# Antibody substitutions against a bacterial fructose phosphotransferase

The target was a bacterial protein-N(pi)-phosphohistidine–D-fructose phosphotransferase, possibly just one domain of it.

Target sequence: MYIVCVAACPTGVAHTYMAAEALEMVGRQRGHEVKVETQGGMGVENEITADDLARAGAVIIAADVAITGKERFDGMMKLECSVADPIKFGEAVFEAIEAEIANG

Starting antibody Fv, numbered sequentially along each chain: VH: QVQLQQSGAELVRPGTSVKMSCKAAGYNSNYYFMGWIKQRPGHGLEWIGDISPRFGDINYNEKFKVKATLTADTSSVTAYMQLSSLTSEDSAIYYCTREDSLQGLYWGQGTLVTVSA VL: DIVMTQSPSSLAMSVGQKVTLSCKSSQSLYRKSLKKNFLAWYQQKPGQSPKMLVYFASNRASGVPDRFIGSGSGTDFTLTISSVQAEDLADYFCQQNSPYSMTFGAGTKLELK

This is the structural model for those sequences.
Amino acid sequence: MYIVCVAACPTGVAHTYMAAEALEMVGRQRGHEVKVETQGGMGVENEITADDLARAGAVIIAADVAITGKERFDGMMKLECSVADPIKFGEAVFEAIEAEIANG
Amino acid sequence: QVQLQQSGAELVRPGTSVKMSCKAAGYNSNYYFMGWIKQRPGHGLEWIGDISPRFGDINYNEKFKVKATLTADTSSVTAYMQLSSLTSEDSAIYYCTREDSLQGLYWGQGTLVTVSA
Amino acid sequence: DIVMTQSPSSLAMSVGQKVTLSCKSSQSLYRKSLKKNFLAWYQQKPGQSPKMLVYFASNRASGVPDRFIGSGSGTDFTLTISSVQAEDLADYFCQQNSPYSMTFGAGTKLELK
């Protein structure tokens, strides 16, 4: 499935990039195609576009702060968690969104 | 298979410092936080903190923020912990850990620190 | 910080008896977004590193015998050993693991008569 993600943390640039890398790696290992937008100290990178949203089956928001442009995801199947969750509990994150997809 | 190899036992004097190491091996080892846990007889297990070997980002348990200093070497995937101003309360086994992507931890063999006059 | 309280602190049992260990947390360990209770149980034998028995409150770790049964949710958790064996002589710890915090119970020492 195509899953789009946002990773964001308030002060640590490293957590944002670690979460993005974890989401890509764990998602790919579980058979998903994953795109991760980061919102960190360097601003917005790898921004999720309207074309991405049209393809996406679900959204993962891994953030310790309010994200920019959250309204883009209104009405989508989404999971919200801490920016640390993909890093520490990546399998649990994907199990949770996969369960939502199966019920939807 | 994840393996965590810790440095050997230390016998040290009060008021000094000690630095121990933990080398991670196995697939994607620099990717995960490496942590440290203290165990004293009769006091159970206390989480000290963790560090990202890849990015150097550190999380401390506030209780240990002055006592412990965490560092890492990215290329060798080695975490280090220095304990300062040692007292008898620092005599313990110190475990290195790594996250397993679920809830669990991989554990090193432990490093015994004995603080003795 | 989340305080983990275990009881009893120790107990002595005969082989074949049922043992129930209690672990209580000062805050709920249930995470609604992930639909999991973030509570693990560890066994530690003398001179060894801790070994995980149960994760997410009720999931048995690989290679752990069926006699180890984790249950509970929210703030109240139990580890049941349905029929204690001689090799179960150990300390047992519960643990919470959250994004930026990890705390352990003080442990229960299991002794065999």

All structures and binding effects described here were predicted by computation, and none was measured.

## Heavy-chain Tyr32Phe/Asp57Gly

Heavy-chain Tyr32 grazed target Ile87, while Asp57 lay against target Ala14 and hydrogen-bonded to His15. The mutant scored far below the starting design and could not be placed reliably. Losing the Asp57 side chain may have mattered, but so may losing the tyrosine hydroxyl.

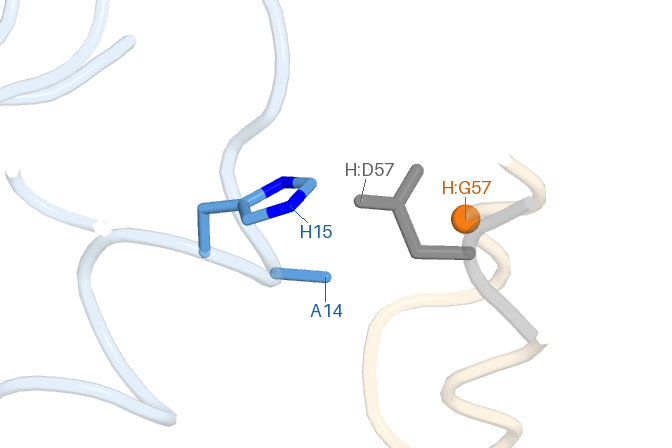
Heavy-chain Asp57Gly overlaid on the earlier pose near Ala14 and His15, with the old side chain gray, the new one orange and target residues blue. Only one of the repeated predictions is pictured each time, with dashes for its possible hydrogen bonds; the text follows the consensus of the predictions, so the two can differ.

## Heavy-chain Asn30Thr/Phe33Trp/Arg54Tyr and light-chain Ser33Ala

Heavy-chain Asn30 had no steady contact, Phe33 touched target His15, Met18 and Ile87, and Arg54 formed a salt bridge with target Glu21. Light-chain Ser33 brushed target Leu79, Glu80 and Ala96. Computed binding went up, and all four substitutions were kept.

Heavy-chain Trp33 rested on target Met18, Ile87 and Lys88 and hydrogen-bonded to the Ile87 backbone, which phenylalanine's ring cannot do. Tyr54 hydrogen-bonded to target Glu21 and covered Met25, while Thr30 made only glancing contacts. Light-chain Ala33 met target Cys81. Aromatic rings that also donate hydrogen bonds plausibly suited this mixed surface.

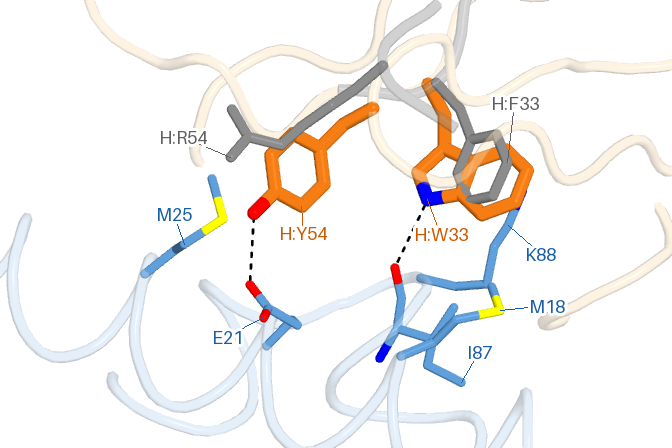
Heavy-chain Phe33Trp/Arg54Tyr with target Met18, Glu21, Met25, Ile87 and Lys88, the old binder overlaid on the new pose.

## Heavy-chain Tyr54Asn/Glu99Pro/Ser101Lys and light-chain Asn97Phe

Heavy-chain Tyr54 spanned target Glu21 and Met25, while Glu99 and Ser101 lightly touched target Lys88 and Glu91, respectively. Light-chain Asn97 leaned on target Phe89. By the model, this mutant was much less likely to bind than the best design so far. With no dependable pose, the cause was unclear, though proline could have distorted CDR-H3.

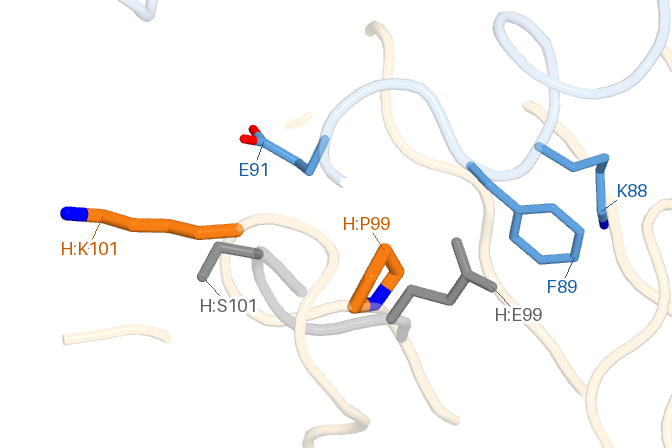
Heavy-chain Glu99Pro/Ser101Lys overlaid on the earlier pose near target Lys88, Phe89 and Glu91.

## Heavy-chain Tyr31Ile and light-chain Arg31Lys/Leu34Arg/Asn97Met

Heavy-chain Tyr31 sat among target Ala22, Met25, Val26 and Ile87, hydrogen-bonding to the backbone of Pro86 and Ile87. Light-chain Arg31 paired with target Asp85, Leu34 touched Ala92 and Val93, and Asn97 touched Phe89. Computed binding fell sharply, and no trustworthy pose emerged. Isoleucine cannot make tyrosine's side-chain hydrogen bonds, and arginine probably suited the nonpolar patch poorly.

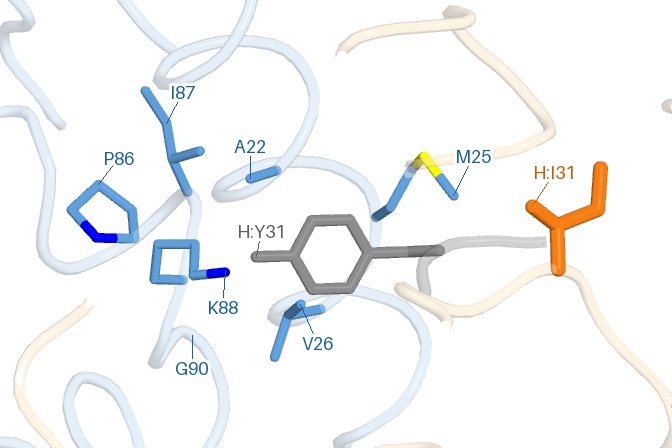
Heavy-chain Tyr31Ile overlaid on the earlier pose among target Ala22, Met25, Val26, Pro86 and Ile87.

## Heavy-chain Phe55Leu/Gln103Glu

Heavy-chain Phe55 lay on target Met18 and Glu21, and Gln103 had no steady contact. The mutant scored above the best design so far and replaced it. Leu55 reached target Glu21, Ala22 and Ile87, perhaps fitting between the helices better than a flat ring. Glu103 still made no steady contact, although an indirect effect remained possible.

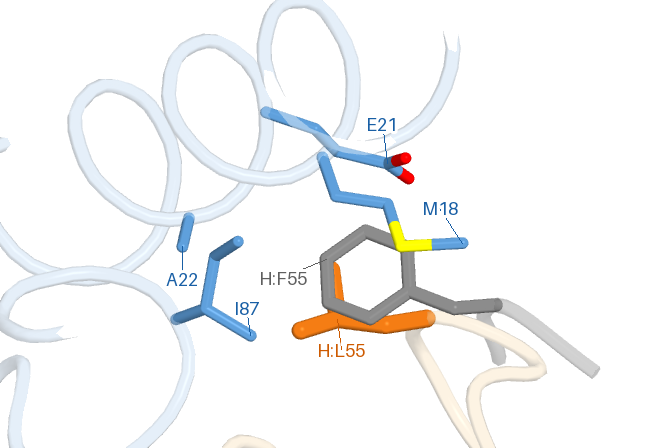
Heavy-chain Phe55Leu with target Met18, Glu21, Ala22 and Ile87.

## Heavy-chain Ser29Asp/Leu55Arg

Heavy-chain Ser29 hydrogen-bonded to target Gln29, and Leu55 touched target Glu21, Ala22 and Ile87. The model rated this mutant far less likely to bind. Asp29 only grazed its former partner, Arg55 formed a salt bridge with target Glu21, and heavy-chain Tyr31 lost hydrogen bonds to the target backbone. The new charge pair apparently did not repay those losses.

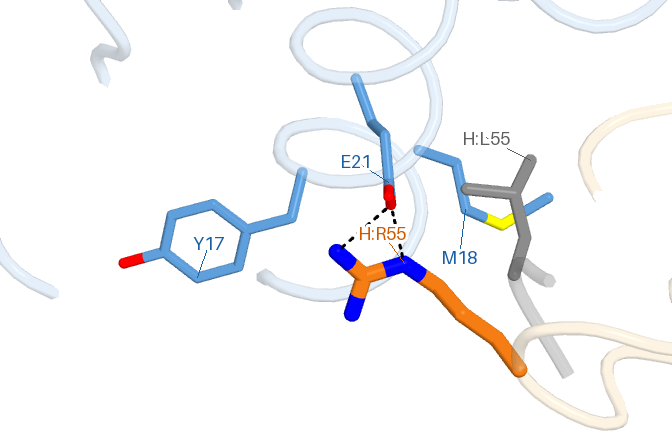
Heavy-chain Leu55Arg with target Tyr17, Met18 and Glu21, the old binder overlaid on the new pose.

## Heavy-chain Asn28Lys/Thr30Gly/Leu55Ile and light-chain Leu34Val

Heavy-chain Asn28 had no steady partner, Thr30 skimmed target Met25 and Gln29, and Leu55 reached Glu21, Ala22 and Ile87. Light-chain Leu34 covered target Phe89, Ala92 and Val93. Computed binding dropped steeply.

Heavy-chain Ile55 retained only target Glu21, and light-chain Val34 traded target Phe89 for Ala96. Heavy-chain Tyr31 again lost backbone hydrogen bonds. Beta-branched side chains may have fitted poorly, or glycine may have loosened CDR-H1.

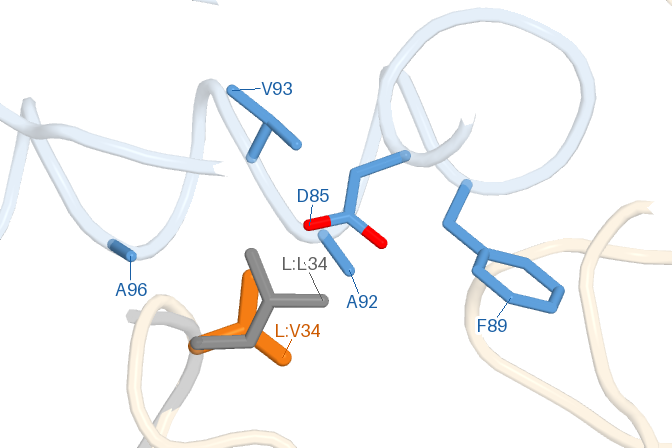
Light-chain Leu34Val with target Asp85, Phe89, Ala92, Val93 and Ala96.

## Heavy-chain Tyr54Arg/Asp57Leu

Heavy-chain Tyr54 engaged target Glu21 and Met25, and Asp57 touched target Met18. This pair scored below the best design so far. Arg54 made a salt bridge with target Glu21 and still touched Met25, while Leu57 kept the Met18 contact. Such similar contacts did not explain the decline.

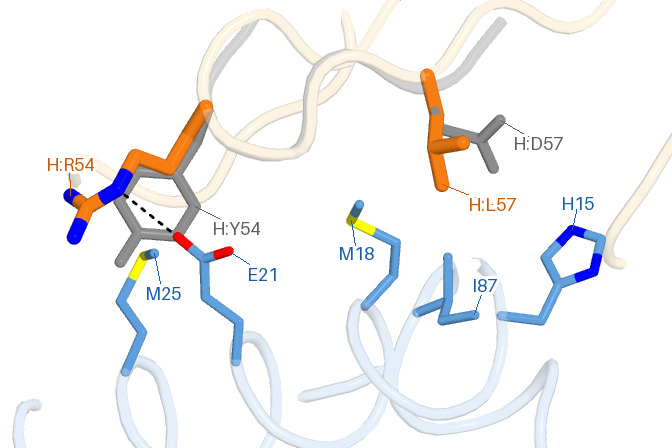
Heavy-chain Tyr54Arg/Asp57Leu with target His15, Met18, Glu21, Met25 and Ile87.

## Heavy-chain Tyr31Asn/Trp33Phe/Tyr54Arg/Leu55Ile

Heavy-chain Tyr31 hydrogen-bonded along the target backbone from Pro86 to Gly90, and Trp33 to the backbone of Ile87. Tyr54 and Leu55 both touched target Glu21. The mutant was much less likely to bind, by the model.

The pose shifted, with heavy-chain Asn31, Phe33 and Ile55 all meeting target Met18, and Arg54 pairing with Glu21. Losing both aromatic hydrogen-bond donors at positions 31 and 33 probably removed an anchor.

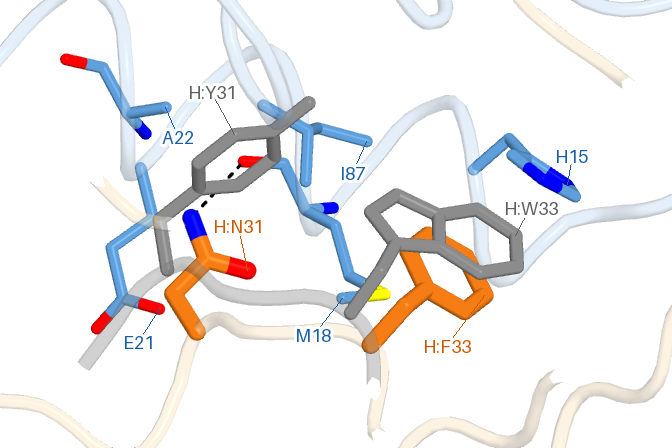
Heavy-chain Tyr31Asn/Trp33Phe with target His15, Met18, Glu21, Ala22 and Ile87, the old binder overlaid on the new pose.

## Heavy-chain Tyr31Arg and light-chain Arg31Asp

Heavy-chain Tyr31 held the target's Pro86–Gly90 backbone, and light-chain Arg31 formed a salt bridge with target Asp85. Computed binding went far down. Heavy-chain Arg31 paired with target Glu21 instead, while light-chain Asp31 put a negative charge beside target Asp85. Both lost anchoring and repulsion could have contributed.

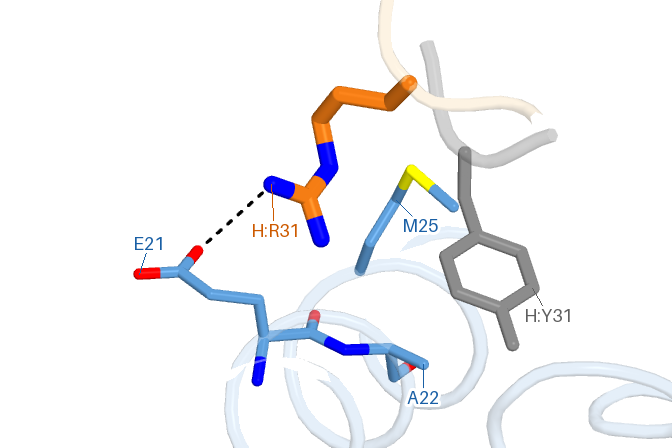
Heavy-chain Tyr31Arg with target Glu21, Ala22 and Met25, the old binder overlaid on the new pose.

## Heavy-chain Trp33Tyr/Leu102Ala

Heavy-chain Trp33 sat against target Ile87 and Lys88, and Leu102 covered target Glu91, Ala92 and Glu95. The mutant scored far below the best design so far. In a shifted pose, Tyr33 touched target Met18 and hydrogen-bonded to His15, while Ala102 reached only Glu91. Tyrosine's donor sits differently from tryptophan's, which may explain the lost bond to the target's Ile87 backbone.

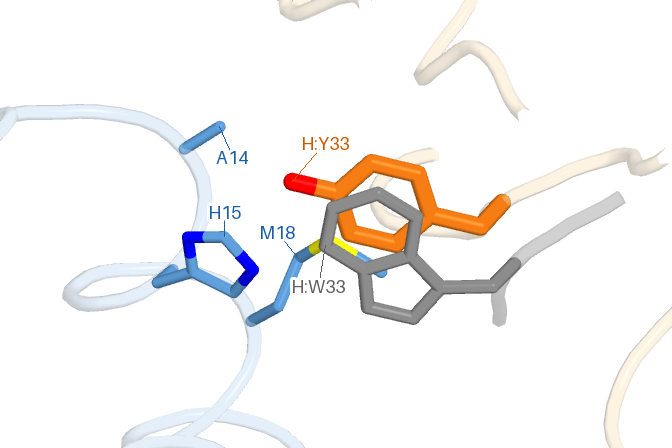
Heavy-chain Trp33Tyr with target Ala14, His15 and Met18, the old binder overlaid on the new pose.

## Heavy-chain Tyr31Glu and light-chain Ser98Ile

Heavy-chain Tyr31 nestled against target Val26, Ile87 and Gly90, while light-chain Ser98 brushed target Lys88 and Phe89. The modelled likelihood of binding fell a long way, and the pose was uncertain. Burying a carboxylate in tyrosine's largely nonpolar site would probably be costly, though the isoleucine could also have interfered.

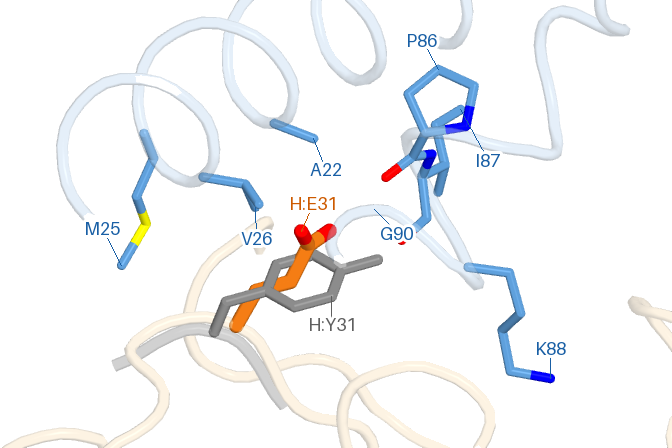
Heavy-chain Tyr31Glu overlaid on the earlier pose among target Val26, Pro86, Ile87, Lys88 and Gly90.

## Heavy-chain Tyr31Asn/Trp33Phe

Heavy-chain Tyr31 and Trp33 both hydrogen-bonded to the target backbone around Ile87. Changing just these two sent computed binding sharply down. Asn31 touched only target Val26, and Phe33 kept target Ile87 and Lys88 without the hydrogen bond. This pair was therefore enough for a large drop without the earlier substitutions at heavy-chain 54 and 55, probably through the lost backbone bonds.

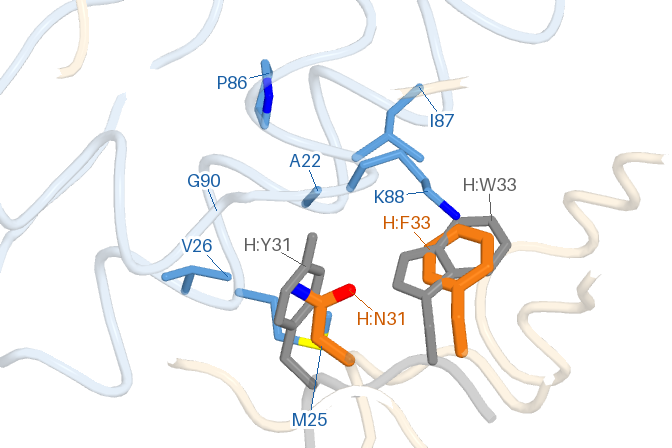
Heavy-chain Tyr31Asn/Trp33Phe with target Val26, Pro86, Ile87, Lys88 and Gly90.

## Heavy-chain Trp33Arg/Ser101Thr and light-chain Arg31Trp/Ser98Asp

Heavy-chain Trp33 lay on target Ile87 and Lys88, while Ser101 touched target Phe89 and hydrogen-bonded to the Glu91 backbone. Light-chain Arg31 paired with target Asp85, and Ser98 skimmed Lys88 and Phe89. The mutant scored far lower, with no reliable placement. Putting arginine near target Lys88 and removing the Asp85 salt bridge were both plausible causes.

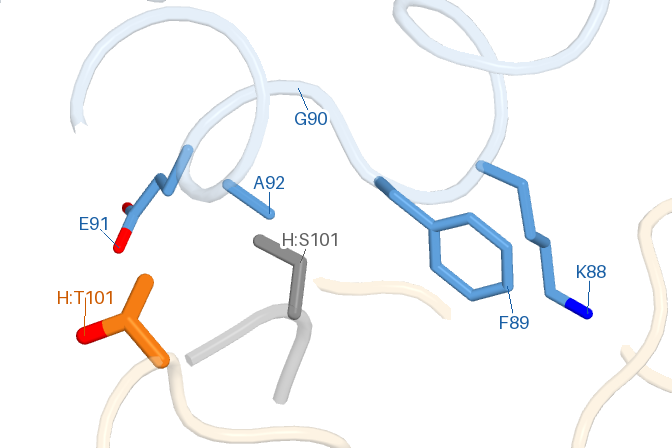
Heavy-chain Ser101Thr overlaid on the earlier pose near target Lys88, Phe89, Gly90, Glu91 and Ala92.

## Heavy-chain Asp57Phe and light-chain Asn97Lys

Heavy-chain Asp57 touched target Met18, and light-chain Asn97 touched target Phe89. By the model, this mutant was more likely to bind, and it became the best design so far.

Heavy-chain Phe57 spanned target Met18 and Ile87, taking over the Ile87 contact from Leu55. Light-chain Lys97 stayed on target Phe89, and light-chain Arg31 gained a hydrogen bond to target Ser82. The ring may have covered the nonpolar patch better than aspartate or the leucine tried earlier, but its effect was not separated from the lysine's.

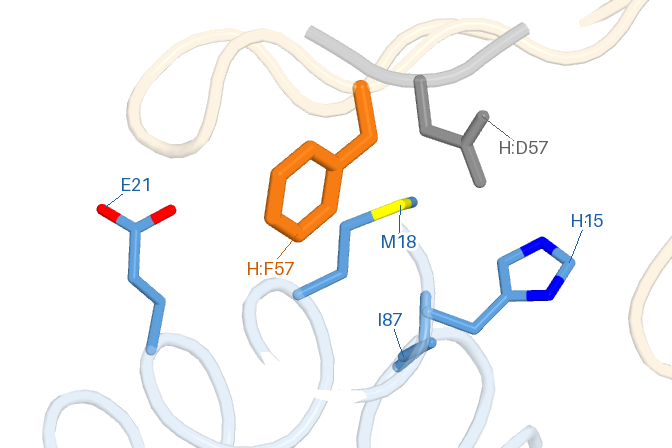
Heavy-chain Asp57Phe with target His15, Met18, Glu21 and Ile87.

## Heavy-chain Thr30His and light-chain Phe38Tyr

Heavy-chain Thr30 hydrogen-bonded to target Gln29, and light-chain Phe38 rested on target Phe89. Computed binding was essentially unchanged, so neither substitution was kept. Heavy-chain His30 touched target Met25 and bonded to Gln29 through its own backbone, while light-chain Tyr38 stayed on Phe89. Both seemed to preserve the existing roles.

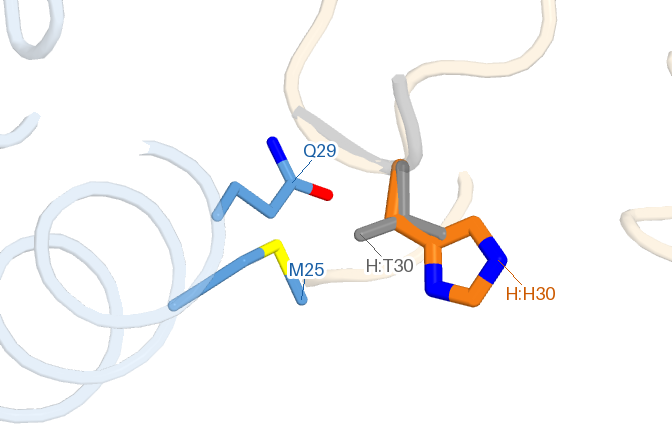
Heavy-chain Thr30His with target Met25 and Gln29.

## The final design

The best design overall carried heavy-chain Asn30Thr/Phe33Trp/Arg54Tyr/Phe55Leu/Asp57Phe/Gln103Glu and light-chain Ser33Ala/Asn97Lys. It scored far above the start, with a confidently predicted interface.

Final sequence: VH: QVQLQQSGAELVRPGTSVKMSCKAAGYNSTYYWMGWIKQRPGHGLEWIGDISPYLGFINYNEKFKVKATLTADTSSVTAYMQLSSLTSEDSAIYYCTREDSLEGLYWGQGTLVTVSA VL: DIVMTQSPSSLAMSVGQKVTLSCKSSQSLYRKALKKNFLAWYQQKPGQSPKMLVYFASNRASGVPDRFIGSGSGTDFTLTISSVQAEDLADYFCQQKSPYSMTFGAGTKLELK

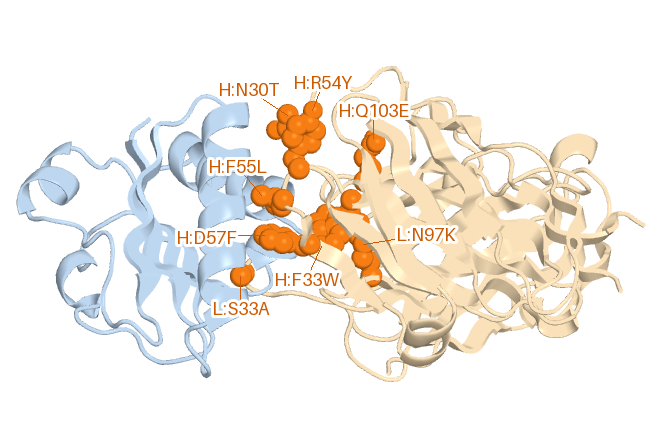
The whole final complex, with the target pale blue, the binder pale orange and side chains that differ from the start as orange spheres.

## What the predictions favor

The predictions favored aromatic hydrogen-bond donors against the target's Pro86–Gly90 backbone, supplied by heavy-chain Tyr31 and Trp33. Every mutant that replaced either scored far lower, although no substitution was tested alone.

Around that anchor, they favored nonpolar coverage. Heavy-chain Tyr54, Leu55 and Phe57 together covered target Met18, Ala22, Met25 and Ile87. Heavy-chain Leu102 and light-chain Leu34 flanked target Ala92, and light-chain Leu34 and Phe38 met Phe89.

Complementary charges completed the interface. Heavy-chain Asp50 and Glu99 paired with target Lys88, while light-chain Arg31, Lys36 and Lys35 paired with target Asp85, Glu95 and Glu100, respectively. Small polar residues at heavy-chain 29, 30 and 101 added hydrogen bonds to target Gln29 and the Glu91–Ala92 backbone.

The predictions argued against shortening the two flanking leucines, using isoleucine at heavy-chain 55, or placing an acid beside target Asp85. They also disfavored trading packing for a salt bridge to target Glu21, since every mutant that introduced one scored below the best design so far.